# Substitutions in a nanobody modelled against fission yeast C11E3.12

The starting design was a 122-residue nanobody (VHH) that sat across helices and loops of its target, the mitochondrial NADH-ubiquinone oxidoreductase 24 kDa subunit homolog C11E3.12 from Schizosaccharomyces pombe. All structures were modelled, and every binding outcome is a prediction drawn from them rather than a measurement.

Target sequence: MKPIRFFKPENLQLAKAILARYPLRFQSAALVPLLDLAQRQHGTWIPPTAMYEIASLAGVSIDYVHSLILAYPNDFFWRPKKPRVRICNSWMCQQAAEEQGNSNWDSQCRSVATKYGFDVENTGCLGNCFQGPAMWINDKIYGVNTKEKLVDIMEALTQKKN

Starting design: EVQLVESGGGLVQPGGSLRLSCAASGFTFSDYAMGWFRQAPGQEREFVALITWSGGSTNYEDSAKGRFTISRDNAKNTVYLQMNSLKPEDTGVYFCAASYGLFYDSRGYTYWGQGTQVTVSS

Residues are numbered sequentially along each chain, not by an antibody scheme. In the binder's CDR1, Asp31 formed a salt bridge with target Arg5. In CDR2, Trp53 rested against target Lys16 and Leu19, and Asn59 against target Leu24.

In CDR3, Tyr100 lay against target Pro3, Arg5, Glu53 and Leu57 and hydrogen-bonded to Glu53. Binder Leu102 shared a backbone hydrogen bond with target Leu57, Phe103 covered target Ser56 and Gly59, and Tyr104 met target Leu24 and Arg25. Each candidate was made from the best design so far, the incumbent, and compared with it.

## 1. Asp31→Tyr

With Asp31→Tyr in CDR1, predicted affinity fell sharply. A bulky neutral ring replaced the carboxylate that had paired with target Arg5, and the binder could no longer be placed reliably. Either lost charge or added bulk may have been responsible. The starting design remained the incumbent.

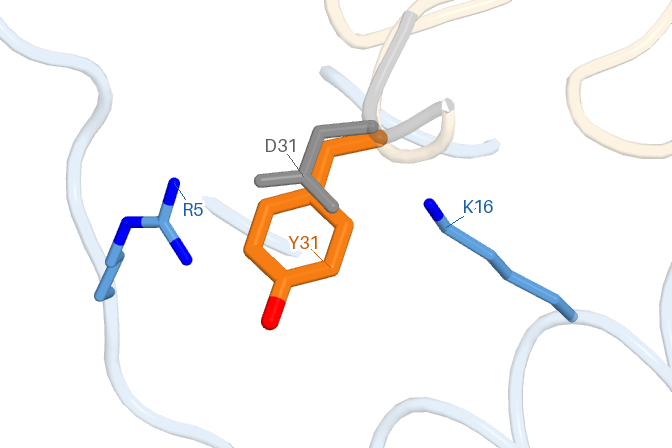
Asp31→Tyr, with the old side chain in gray, the new one in orange, and target Arg5 and Lys16 in blue. Throughout, dashed lines are the polar contacts of just the one model drawn; a bond that most other predictions lack is treated as absent in the text.

## 2. Asn59→Asp

The CDR2 substitution Asn59→Asp ranked higher and became the incumbent. Where asparagine had leaned on target Leu24, the similarly sized aspartate formed a salt bridge with target Arg25. The backbone of framework Tyr60 also gained a hydrogen bond to that arginine. These gains apparently outweighed any repulsion from binder Lys65, now close to the same positive charge.

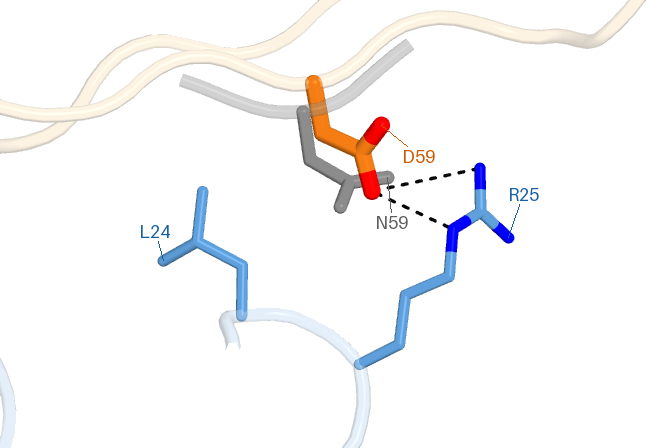
Asn59→Asp beside target Leu24 and Arg25.

## 3. Tyr100→Trp

Tyr100→Trp in CDR3 came out ahead in the prediction and was carried forward. Tryptophan kept the contacts with target Pro3, Arg5 and Leu57 and the hydrogen bond to Glu53, while trading packing against Glu53 for Leu12. The larger indole probably reached more nonpolar surface while still offering a hydrogen-bond donor. Binder Asp31 lost its salt bridge to target Arg5, so that pairing was dispensable in this setting.

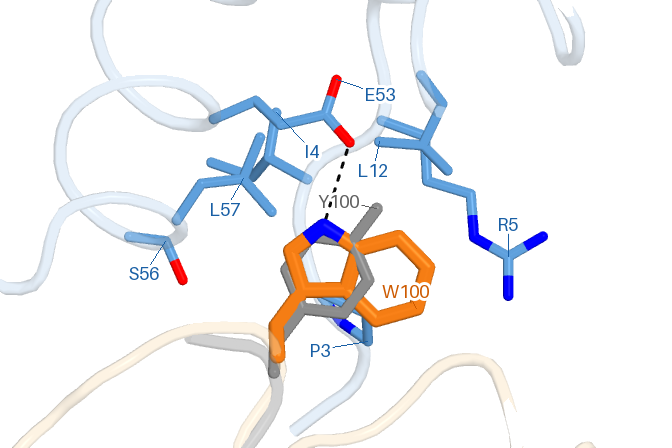
Tyr100→Trp among target Pro3, Arg5, Leu12, Glu53 and Leu57.

## 4. Tyr32→Val

The candidate carrying Tyr32→Val in CDR1 ranked far lower and was set aside. Tyrosine had only grazed target Pro3, yet valine left no dependable model of the complex. So slight a contact does not explain the loss; the ring may have supported the binder's own loops.

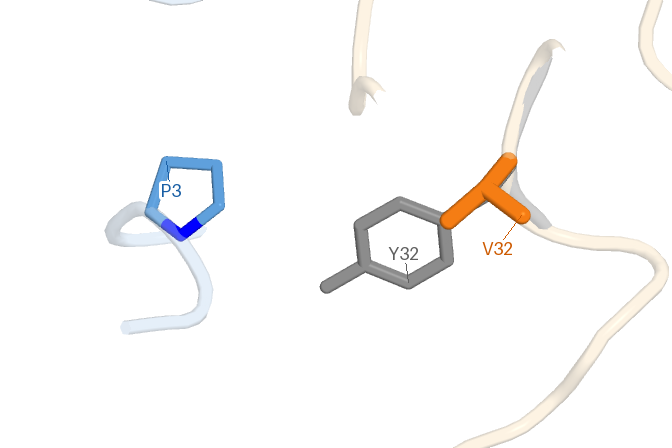
Tyr32→Val with target Pro3.

## 5. Thr58→Leu/Phe103→Ser

Combining Thr58→Leu in CDR2 with Phe103→Ser in CDR3 lowered predicted affinity, and the incumbent stood. Position 58 brushed target Leu24 before and after, whereas serine kept none of phenylalanine's hold on target Ser56 and Gly59.

Binder Trp100 also lost its packing against target Leu57, the backbone bond of binder Leu102 shifted from target Leu57 to Ser56, and binder Tyr32 gained a hydrogen bond to target Arg5. Removing the ring plausibly loosened CDR3, although neither substitution was tested alone.

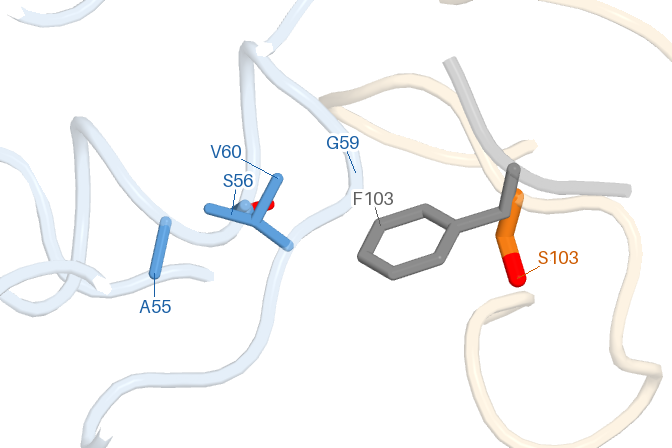
Phe103→Ser with target Ala55, Ser56, Gly59 and Val60.

## 6. Leu50→Phe/Phe103→Gln

Leu50→Phe/Phe103→Gln, in CDR2 and CDR3 respectively, ranked about level with the incumbent and was not retained. Phe50 settled against target Leu24, which leucine had scarcely reached, while Gln103 gave up the contacts with target Ser56 and Gly59.

Binder Leu102 gained packing against target Ala58 and Gly59, but target Arg25 lost its hydrogen bond to binder Tyr60 and its packing with binder Tyr104. The gains and losses may have cancelled.

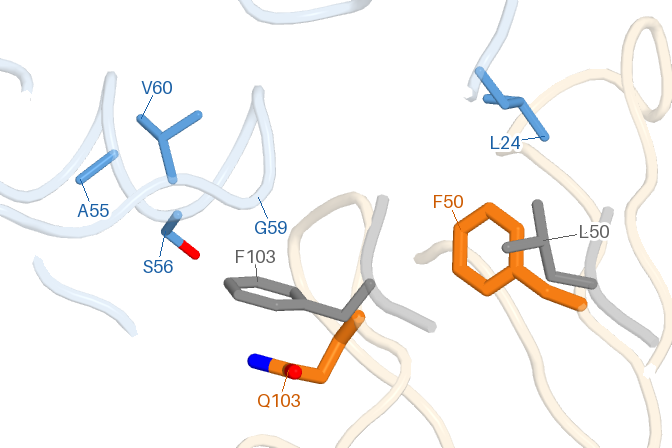
Leu50→Phe/Phe103→Gln with target Leu24, Ala55, Ser56, Gly59 and Val60.

## 7. Asp59→Arg

Asp59→Arg in CDR2 came out far behind in the prediction, so aspartate stayed. The salt bridge to target Arg25 gave way to an uncertain binding arrangement, probably because two positive side chains would have faced each other. The order at this position fitted that reading: negative aspartate, then neutral asparagine, with positive arginine unable to hold a defined pose.

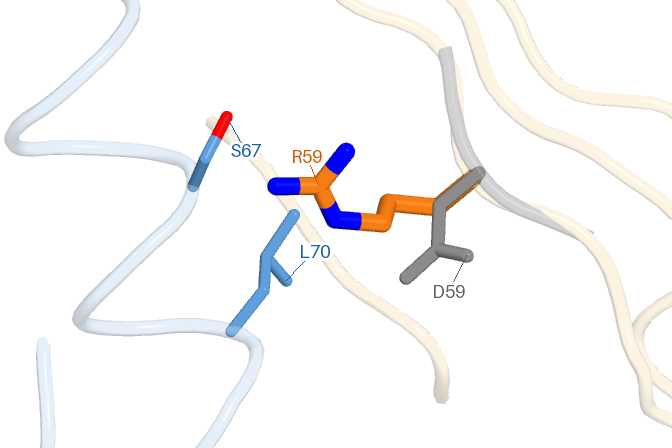
Asp59→Arg with target Ser67 and Leu70, the old binder superimposed on the new pose.

## 8. Trp53→Leu

Predicted affinity dropped steeply with Trp53→Leu in CDR2, leaving the incumbent in place. Tryptophan had lain against Lys16 and Leu19 on a target helix; with leucine, the binder found no convincing position. The smaller side chain, though hydrophobic, presumably could not replace the broad face of the indole.

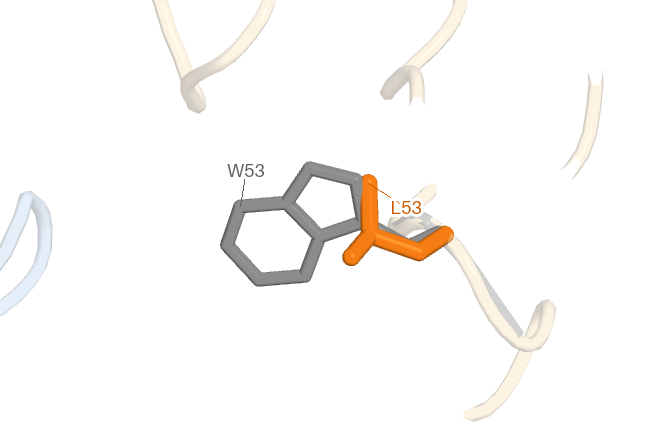
Trp53→Leu, with the old binder overlaid on the new pose and no target residue near enough to draw.

## 9. Phe103→Trp/Thr110→Asn

The CDR3 pair Phe103→Trp/Thr110→Asn ranked far higher and became the incumbent. Trp103 preserved the packing against target Ser56 and Gly59, extended it to Val60, and hydrogen-bonded to the Ser56 backbone, which a phenyl ring cannot do.

Threonine had made only glancing contact with target Met1, whereas Asn110 bonded to that residue's backbone through both its main chain and its side chain. Binder Tyr32 also closed onto target Pro3. Both substitutions plausibly helped, but their contributions were not separated.

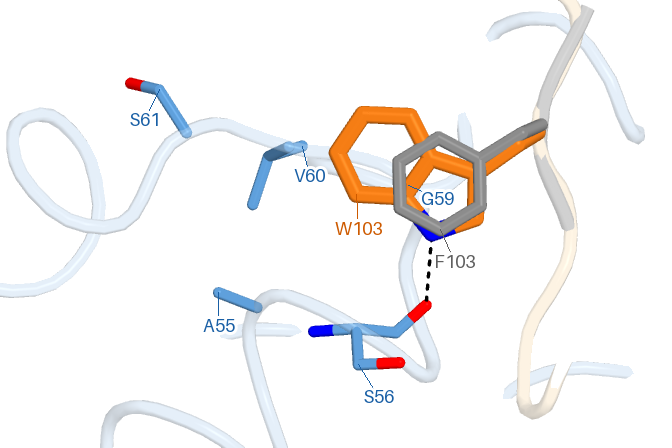
Phe103→Trp with target Ala55, Ser56, Gly59, Val60 and Ser61.

## 10. Leu102→Trp

Leu102→Trp in CDR3 fell far behind in the prediction and was dropped. Leucine had rested against target Gln27 while its backbone bonded to target Leu57. The tryptophan variant had no trustworthy placement, suggesting that a large ring did not fit where the main chains approached so closely.

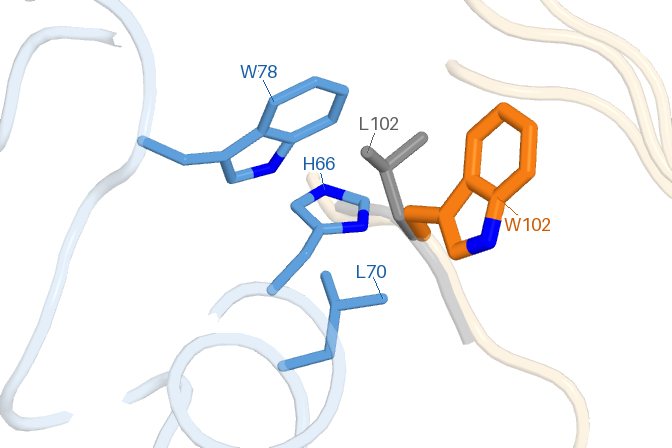
Leu102→Trp with target His66, Leu70 and Trp78, the old binder aligned to the new pose.

## 11. Tyr104→Glu

With Tyr104→Glu in CDR3, the candidate ranked lower, and tyrosine was kept. Packing against target Arg25 was exchanged for a salt bridge to it. Binder Thr52 and Asp59 gained contact with target Leu24, and Asp59 also packed against Arg25.

These added contacts do not account for the decline. Possibly a second acid beside an already paired arginine repaid neither the cost of shedding water nor the loss of the ring.

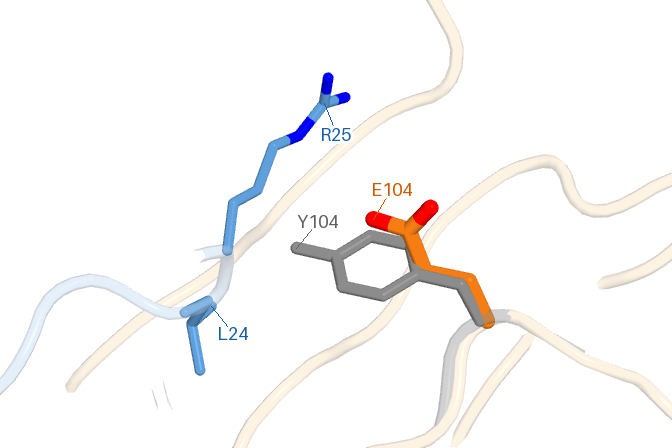
Tyr104→Glu beside target Leu24 and Arg25.

## 12. Gly101→Gln

Gly101→Gln in CDR3 brought a large fall in predicted affinity, and the incumbent held. Glycine had lightly touched target Ser56 and Leu57, but with glutamine the modelled complex became unreliable. There may have been no room for a side chain, or the loop may have needed glycine's backbone flexibility.

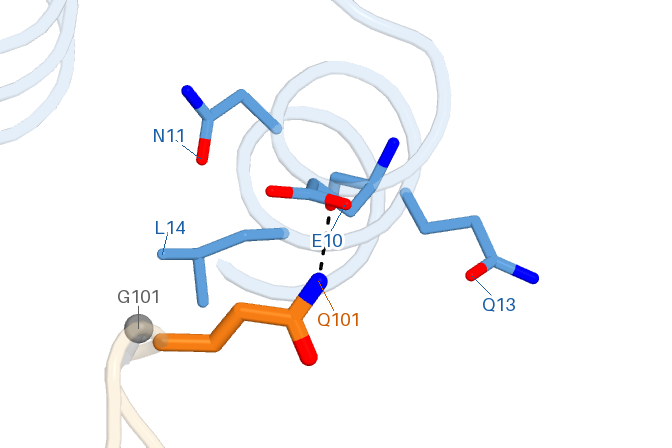
Gly101→Gln with target Glu10, Asn11, Gln13 and Leu14, the old binder overlaid on the new pose.

## 13. Gly101→Phe

At the same position, Gly101→Phe ranked far lower, and glycine was retained. Its light contact with target Ser56 and Leu57 again gave way to an ill-defined complex. Polar and aromatic replacements had fared alike, which pointed to size or loop geometry rather than polarity.

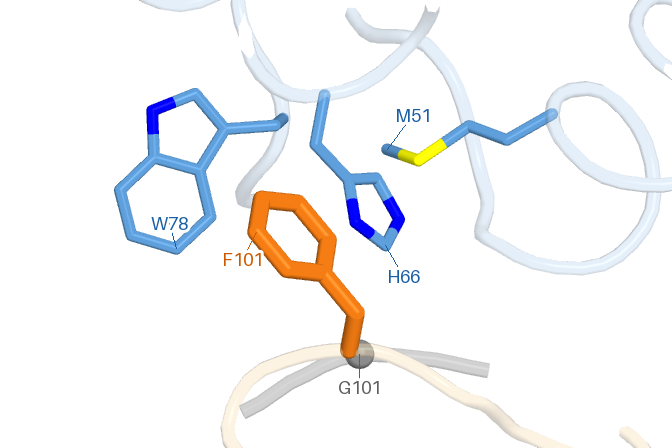
Gly101→Phe with target Met51, His66 and Trp78, the old binder superimposed on the new pose.

## 14. Trp100→Glu/Leu102→Tyr

Trp100→Glu/Leu102→Tyr in CDR3 came out far behind in the prediction and was not adopted. Trp100 had engaged target Pro3, Arg5, Leu12, Glu53 and Leu57, and Leu102 had met target Gln27 and Leu57. No credible interface remained. Glutamate may have been repelled by target Glu53, and tyrosine may have crowded position 102 as tryptophan seemed to, but neither effect was isolated.

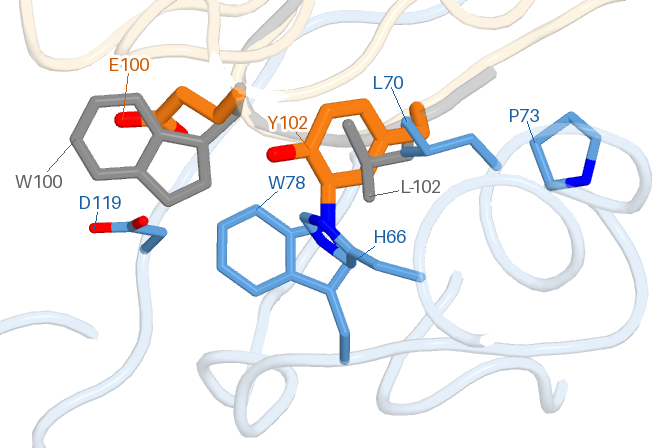
Trp100→Glu/Leu102→Tyr with target His66, Leu70, Pro73, Trp78 and Asp119, the old binder aligned to the new pose.

## The resulting design and the target's preferences

The best design was candidate 9, carrying Asn59→Asp/Tyr100→Trp/Phe103→Trp/Thr110→Asn. It ranked far higher than the start, and its interface was predicted with confidence.

Final sequence: EVQLVESGGGLVQPGGSLRLSCAASGFTFSDYAMGWFRQAPGQEREFVALITWSGGSTDYEDSAKGRFTISRDNAKNTVYLQMNSLKPEDTGVYFCAASWGLWYDSRGYNYWGQGTQVTVSS

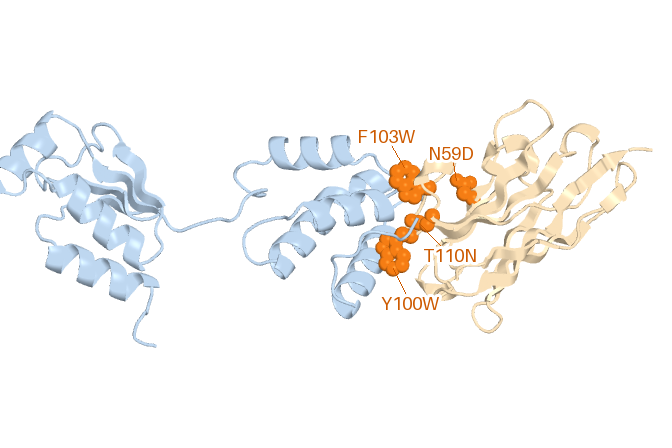
The whole final complex, with the target in pale blue, the binder in pale orange, and side chains differing from the start as orange spheres.

The predictions favor a binder anchored through CDR3, with tryptophans at 100 and 103 that combine broad packing with hydrogen bonding. The first spans target Pro3, Arg5, Leu12 and Leu57, and the second covers target Ser56, Gly59 and Val60. Between them, glycine at 101 and leucine at 102 appear to allow backbone pairing with target Leu57. Asparagine at 110, tested only alongside Trp103, engages target Met1.

Around target Arg25, the favored arrangement is an acid at binder position 59 and an aromatic ring at 104. The predictions also favor keeping binder Asp31, Tyr32 and Trp53. They argue against a positive charge at 59, another acid at 104, added bulk at 31, 101 or 102, and smaller aliphatic side chains at 32 or 53.